The starting design was a 69-residue helical minibinder, modelled with its second and third helices lying against a heme-binding protein from Lactobacillaceae.

Target sequence: MTKYVQNRQDITLVLASQMISYGIKQATANNVQVSISVINMSGKLKAFVQMDDAAPVSVQVAIDKATSAVLLQDDSGVFESFVNDGQPAMMTTPGVLPLRGGVPIRINNSIIGAVGVSGSTSEGDLALSRSIAIYANKLIEDNQ

Starting binder sequence: DVFEELAAEIRRTFKNPKNRAEMLRLLADERERAEESGIVRDPRKLRAFARRMRRMIRRLARLTGEDPQ

The predicted pose of the binder on its target:
């Protein structure tokens, strides 16, 4: 039978909120001050935190990183996608920037949203984003 | 040097010290990636990279109130 529509999973507020709480705990343990964003499959902000001492610019950078991960369907730091100029819609989309620290939340071959972190080093931002994504997958698996 | 010019633009643009430090860290990270990828050896790709970085810098400055209009 021909498919004219398809279902896609999207991140819930419960999961996004727990991701934020976990991210704050991990950032605190690492003695860093960051902004953390969770972006849904519509490319819209689902949940967000700015830790008190995170740089004001980190707010928008964290959002841009997660938004980029959703739009790229991959980590936000996939540098070659933007350089190759083979993604015209992505080149014209405000807030899509190839910065490390945005990570999609994957279930099998699908994405349900993304998390973005900014305010520490690039390595630290990426490591924290990845840790949050792993935590999200653990919550999903434990809730089966 | 493109990265020195970008760093100078960040220093001129971001007056808040926390914002300036964050933007300089972002530039340093992007420089490392550009060097690892070999893009710095291709002048056309490096110029395209620089234009994208300047667009990012100016957009973020505007959105954080560092670039009064």
């Amino acid at each position: 039978m021909t498919k004219y529509v398809q279902n896609r999973q999207d991140i819930t507020l419960v999961l996004a909120s727990q991701m934020i709480s976990y991210g704050i705990k991990q950032a605190t343990a690492n003695n860093v001050q960051v902004s953390i964003s969770v972006i849904n499959m519509s490319g819209k902000l689902k949940a967000f935190v700015q830790m008190d001492d995170a740089a004001p610019v980190s707010v928008q950078v964290a959002i841009d990183k997660a938004t980029s991960a959703v739009l790229l369907q991959d980590d936000s730091g996939v540098f070659e996608s933007f350089v190759n100029d083979g993604q015209p819609a992505m080149m014209t989309t405000p807030g899509v920037l190839p910065l490390r620290g945005g990570v999609p939340i994957r279930i099998n071959n699908s994405i349900i949203g993304a998390v973005g972190v900014s305010g520490s080093t690039s390595e630290g931002d990426l490591a924290l984003s990845r840790s949050i994504a792993i935590y999200a997958n653990k919550l999903i698996e434990d809730n089966q | 040097d493109v990265f020195e010019e970008l760093a100078a633009e960040i220093r001129r643009t971001f007056k808040n010290p926390k914002n300036r430090a964050e933007m300089l860290r972002l530039l340093a990270d992007e420089r490392e990636r550009a060097e690892e990828s070999g893009i710095v050896r291709d002048p056309r790709k490096l110029r395209a990279f620089a234009r994208r970085m300047r667009r990012m810098i100016r957009r973020l400055a505007r959105l954080t109130g560092e670039d009064p209009q």

On binder helix 2, N19, E22 and M23 gathered around target V57, while L26 reached target V61 and L99. On helix 3, F49, R52 and M56 met target F79, M91 and L97, respectively, and L60 lay against target V57, Q60 and V61. All structures and binding outcomes described here were computed predictions, not measurements. Each variant was made from the baseline, the best binder up to that point.

R25->V + L60->S + L63->H made predicted binding far weaker. Valine lost the hydrogen bond to the backbone of target S120, and serine only grazed target V57 and V61, while histidine still met target Q60. Losing both a polar anchor and hydrophobic cover was the likely cost.

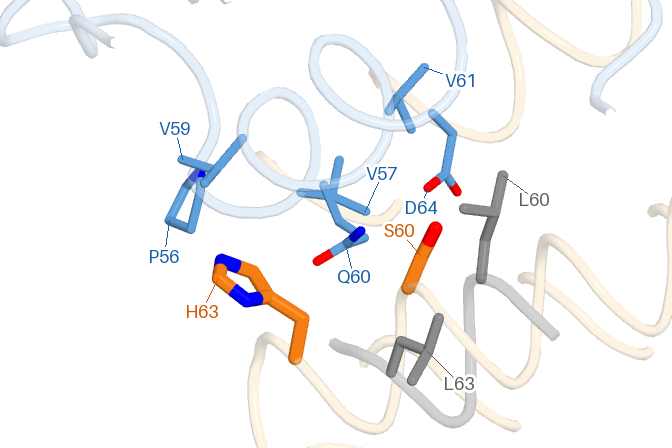
L60->S and L63->H near target V57, Q60 and V61, with old side chains gray, new ones orange and target residues blue. The close-ups each come from a single predicted structure, whose polar contacts are dashed; a bond that most other predictions lack is treated as absent in the text.

With T13->I + R33->M, predicted binding was essentially unchanged. Position 13 had no steady target contact. Methionine gave up backbone hydrogen bonds to target G77 and P98 but removed a positive charge beside target R100, which gained a salt bridge with binder E36. These effects may have cancelled.

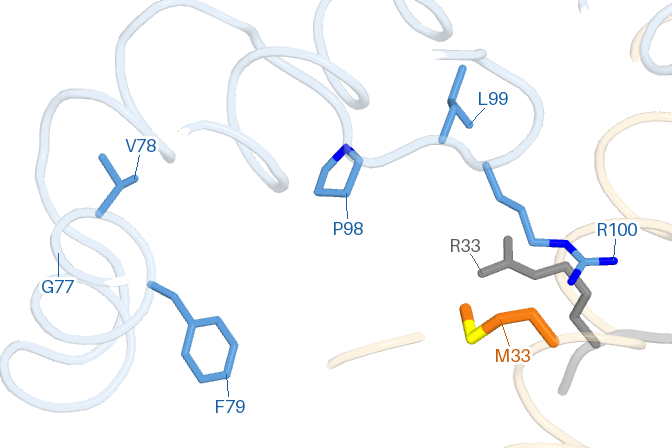
R33->M beside target G77, F79, P98 and R100.

Predicted binding was reduced by F49->I + L60->V. Isoleucine retained target F79 and added V83, but the shorter valine lost target Q60 and V61, keeping only V57. Lost reach at position 60 was a plausible cause.

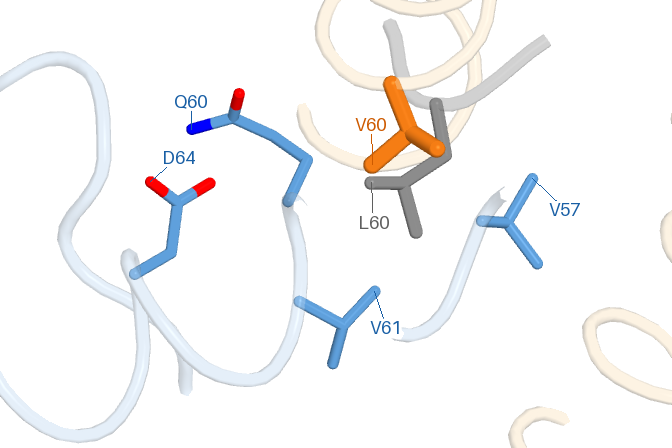
L60->V facing target V57, Q60 and V61.

E30->K + L60->I also gave weaker predicted binding. Lysine stayed against target L99 and bonded to the P98 backbone, while binder R33 lost target G77. Isoleucine, like valine, held only target V57, suggesting that branching near the backbone suited this site poorly.

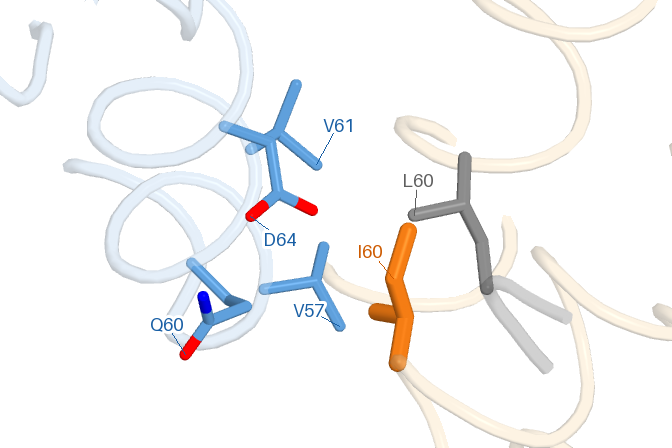
L60->I with target V57, Q60 and V61.

D29->S + R59->N left predicted binding about level. The hydrogen bond to target S122 and the salt bridge to target D64 both disappeared. New salt bridges from binder R33 and E36 to target D75 and R100 may have compensated.

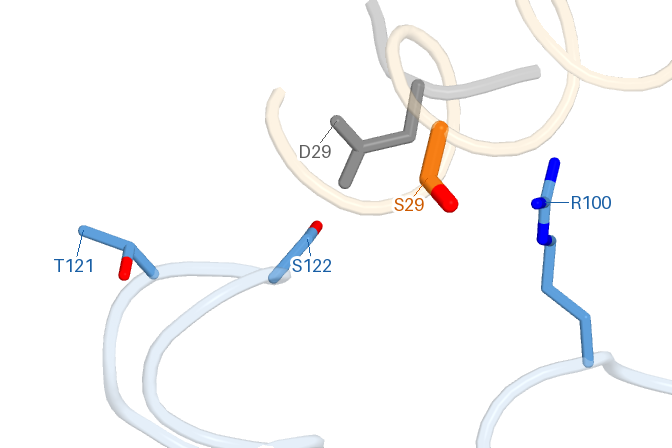
D29->S near target R100, T121 and S122.

For E22->H + R52->M, predicted binding was stronger, and both mutations entered the baseline. Histidine kept the hydrogen bond to target S118 and extended its packing from target V57 to A55 and S58. It also removed a negative charge near target D125, probably easing repulsion. Methionine rested on target M91, as arginine had, offering that nonpolar side chain an uncharged partner.

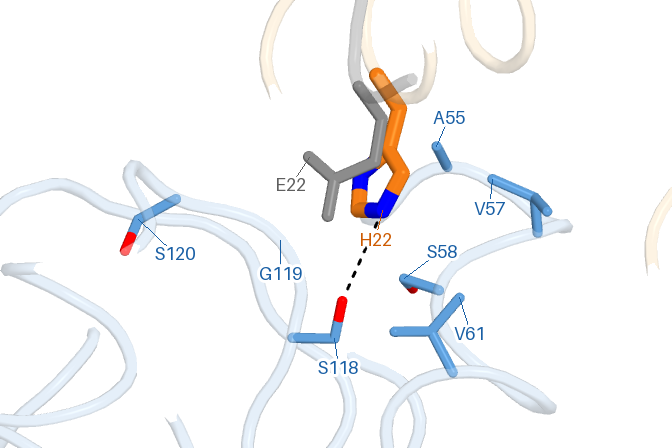
E22->H among target A55, V57, S58 and S118.

F49->A + R55->K reduced predicted binding. Alanine still touched target F79 but no longer reached V83. In the baseline, binder R55 bonded to the backbone of target M91, T92 and T93, whereas lysine, lacking arginine's broad array of donors, scarcely engaged that stretch. Either loss could have mattered.

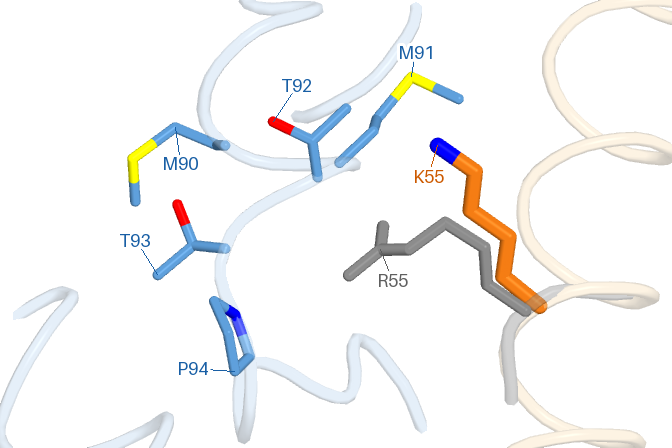
R55->K alongside target M91, T92 and T93.

Predicted binding was weaker with M56->V + T64->S. Valine remained on target L97, while serine, one methyl group short of threonine, nearly lost target V57. The shorter side chains may have filled the interface less well, although the contacts did not single out a cause.

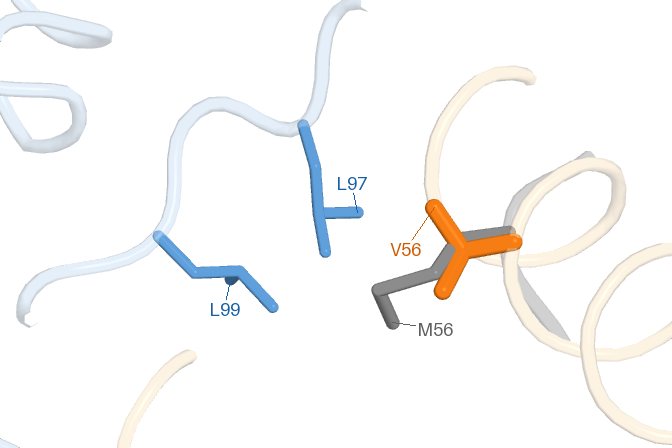
M56->V next to target L97 and L99.

K15->R + M52->R lowered predicted binding. Position 15 stayed off the target, and the restored arginine still met target M91, but binder A48 lost M91 and two polar links elsewhere vanished. This suggested that methionine suited position 52 better than arginine, though the change was not tested alone.

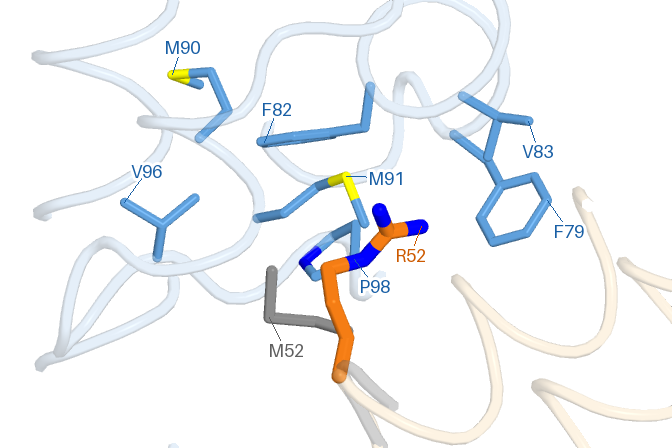
M52->R near target F79, M91 and P98.

After K18->R + L63->Q, predicted binding was reduced. Arginine kept contact with target A55 but lost lysine's salt bridge to target D53, so conserving charge did not conserve the pairing. Glutamine continued to lie against target Q60.

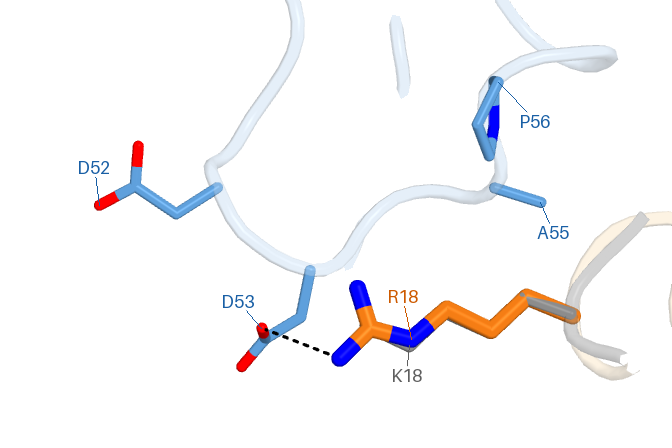
K18->R beside target D53 and A55.

E30->A + A48->L made no appreciable difference to predicted binding. Alanine largely withdrew from target L99, and leucine maintained the contact with target M91. Binder D29 exchanged a hydrogen bond to target S122 for a salt bridge to target R100. The glutamate appeared dispensable in this setting.

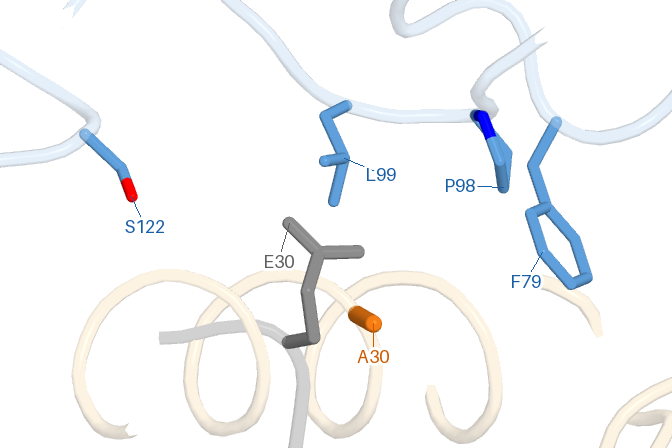
E30->A near target P98 and L99.

Weaker predicted binding followed F49->Y + M52->L. Tyrosine held target F79 but lost V83, whereas leucine kept target M91 and added P98. A hydroxyl may have been unwelcome in this nonpolar patch, though leucine's branched shape could also have contributed.

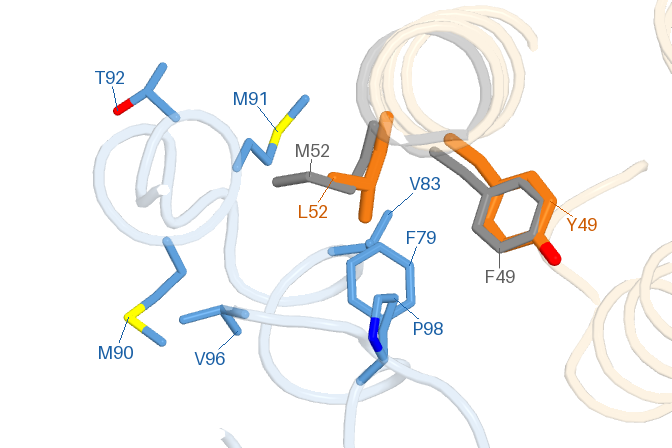
F49->Y and M52->L with target F79, V83, M91 and P98.

L26->K + K45->F sharply reduced predicted binding. Leucine had rested on target L99, and its replacement formed a salt bridge with target D125 but sat near the like charge of target K65. Repulsion and lost hydrophobic contact probably outweighed that bridge and the new phenylalanine's contacts with target F79 and M91.

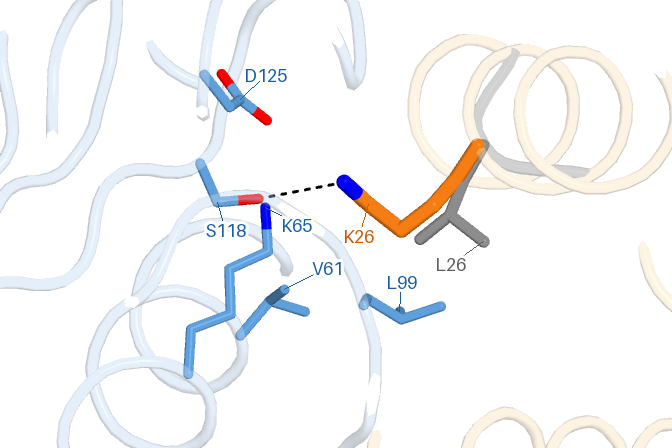
L26->K among target K65, L99 and D125.

R33->Q + T64->A improved predicted binding, and the pair was carried forward. Glutamine lost the backbone hydrogen bond to target G77 but stayed against target F79 and R100 without repelling the latter. Alanine preserved contact with target V57, which serine had barely managed. Charge relief was at most a partial explanation, since the earlier variant with methionine at position 33 had brought no gain.

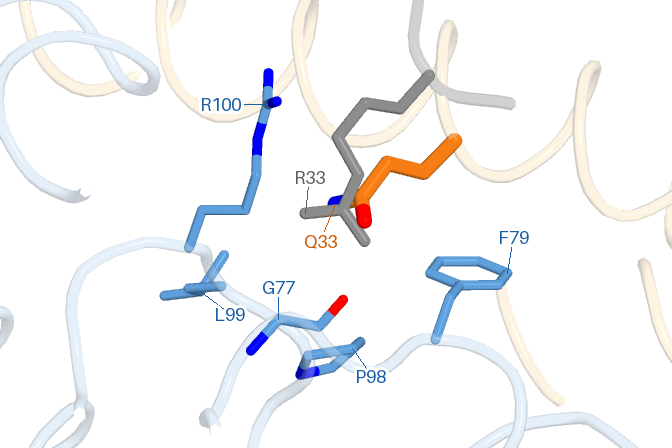
R33->Q beside target G77, F79 and R100.

With A34->E + L60->R, predicted binding was far weaker. No reliable arrangement of the complex emerged, so new contacts could not be assigned. Alanine had skirted target F79 and leucine had covered target Q60 and V61, and charged groups presumably fitted these sites poorly.

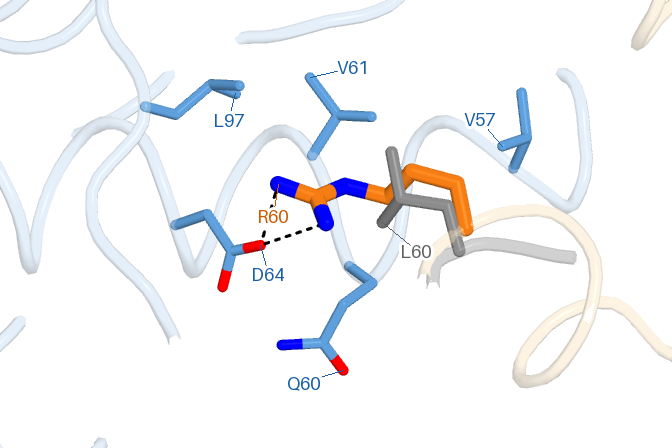
L60->R with target V57, Q60, V61 and D64.

Predicted binding was stronger for M52->H + M53->F + M56->Q, which became the baseline. Binder M52 had by then been resting on target P98. Histidine instead bonded to the backbone of target M91 and V96 and nestled against M91, T92, T93 and L97. Glutamine kept target L97, traded L99 for P94 and bonded to the G95 backbone, while phenylalanine only brushed target L97 and L99. Polar side chains probably helped by satisfying backbone groups along this target loop, but no single mutation was isolated.

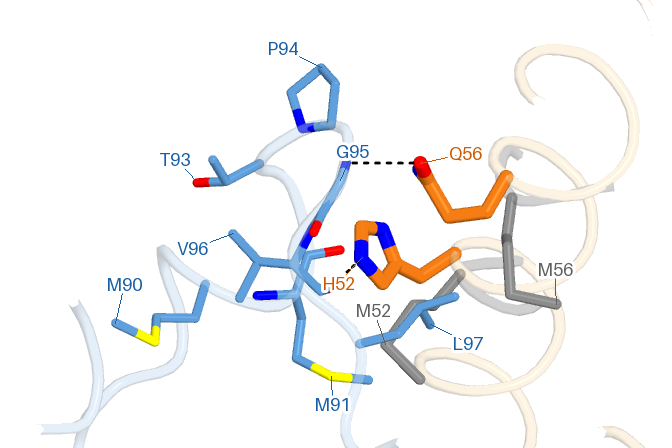
M52->H and M56->Q along target M91, P94, G95, V96 and L97.

F49->W + L63->A weakened predicted binding. Phenylalanine had fitted among target F79, M91 and P98, whereas tryptophan, perhaps too bulky, retained only F79. Alanine still met target Q60. Farther away, binder H22 and R25 lost their hydrogen bonds to the backbone of target G119.

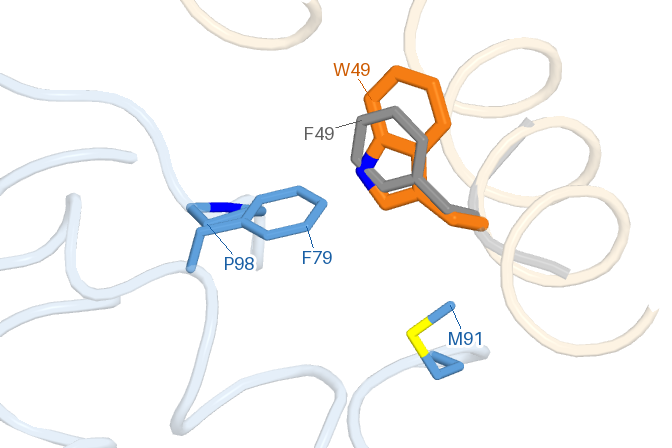
F49->W among target F79, M91 and P98.

Predicted binding was greatly reduced by A34->L + A48->M. Leucine touched target F79, as alanine had, and position 48 went from grazing target M91 to contacting P88. Binder H22 and R25 lost their backbone hydrogen bonds to the target's G119–S120 loop, suggesting that the added bulk shifted the binder.

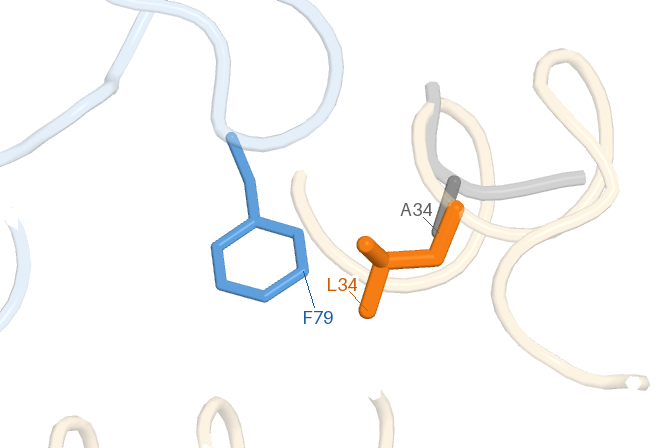
A34->L next to target F79.

A34->L + A48->M + F49->W likewise left predicted binding much weaker. Methionine reached target M91, but leucine had no stable partner and tryptophan again kept only target F79. The hydrogen bonds to target G119 and the salt bridge from binder D29 to target R100 were lost, consistent with crowding that unsettled helix 2.

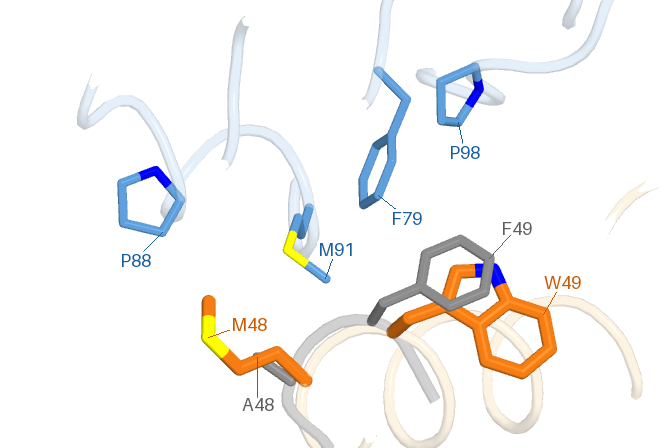
A48->M and F49->W near target F79, P88, M91 and P98.

The best design overall carried E22->H + R33->Q + R52->H + M53->F + M56->Q + T64->A. Its predicted binding was far stronger than that of the starting design, and its interface was modelled with confidence.

Final binder sequence: DVFEELAAEIRRTFKNPKNRAHMLRLLADEREQAEESGIVRDPRKLRAFARHFRRQIRRLARLAGEDPQ

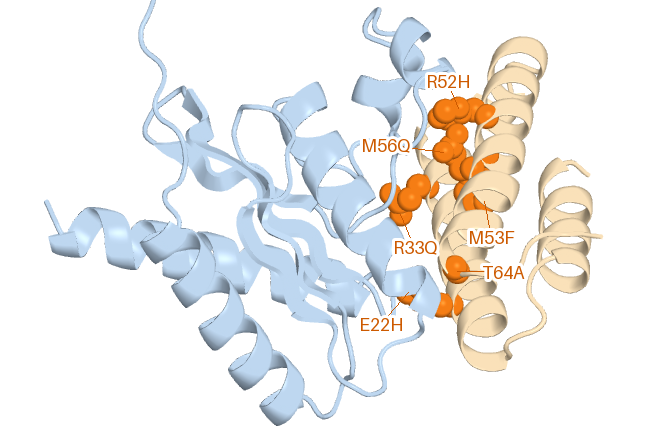
The whole final complex, with the target pale blue, the binder pale orange and side chains that differ from the start as orange spheres.

The predictions favored a binder combining closely fitted hydrophobic contacts with hydrogen bonds to the target's loops, although mutations always came in groups and individual preferences were therefore inferred. The preferred nonpolar residues were binder L26 and L60 against target V61, F49 among target F79, M91 and P98, and a small A64 joining N19 and M23 around target V57. The preferred polar residues were binder H22 and R25 along target S118–S120, H52, R55 and Q56 along the backbone of target M91–V96, and K18 at target D53, with a neutral Q33 near target F79 and R100. The predictions argued against replacing binder F49 or L60 even with similar residues, putting charge at positions 26 or 60, or enlarging A34 and A48 together.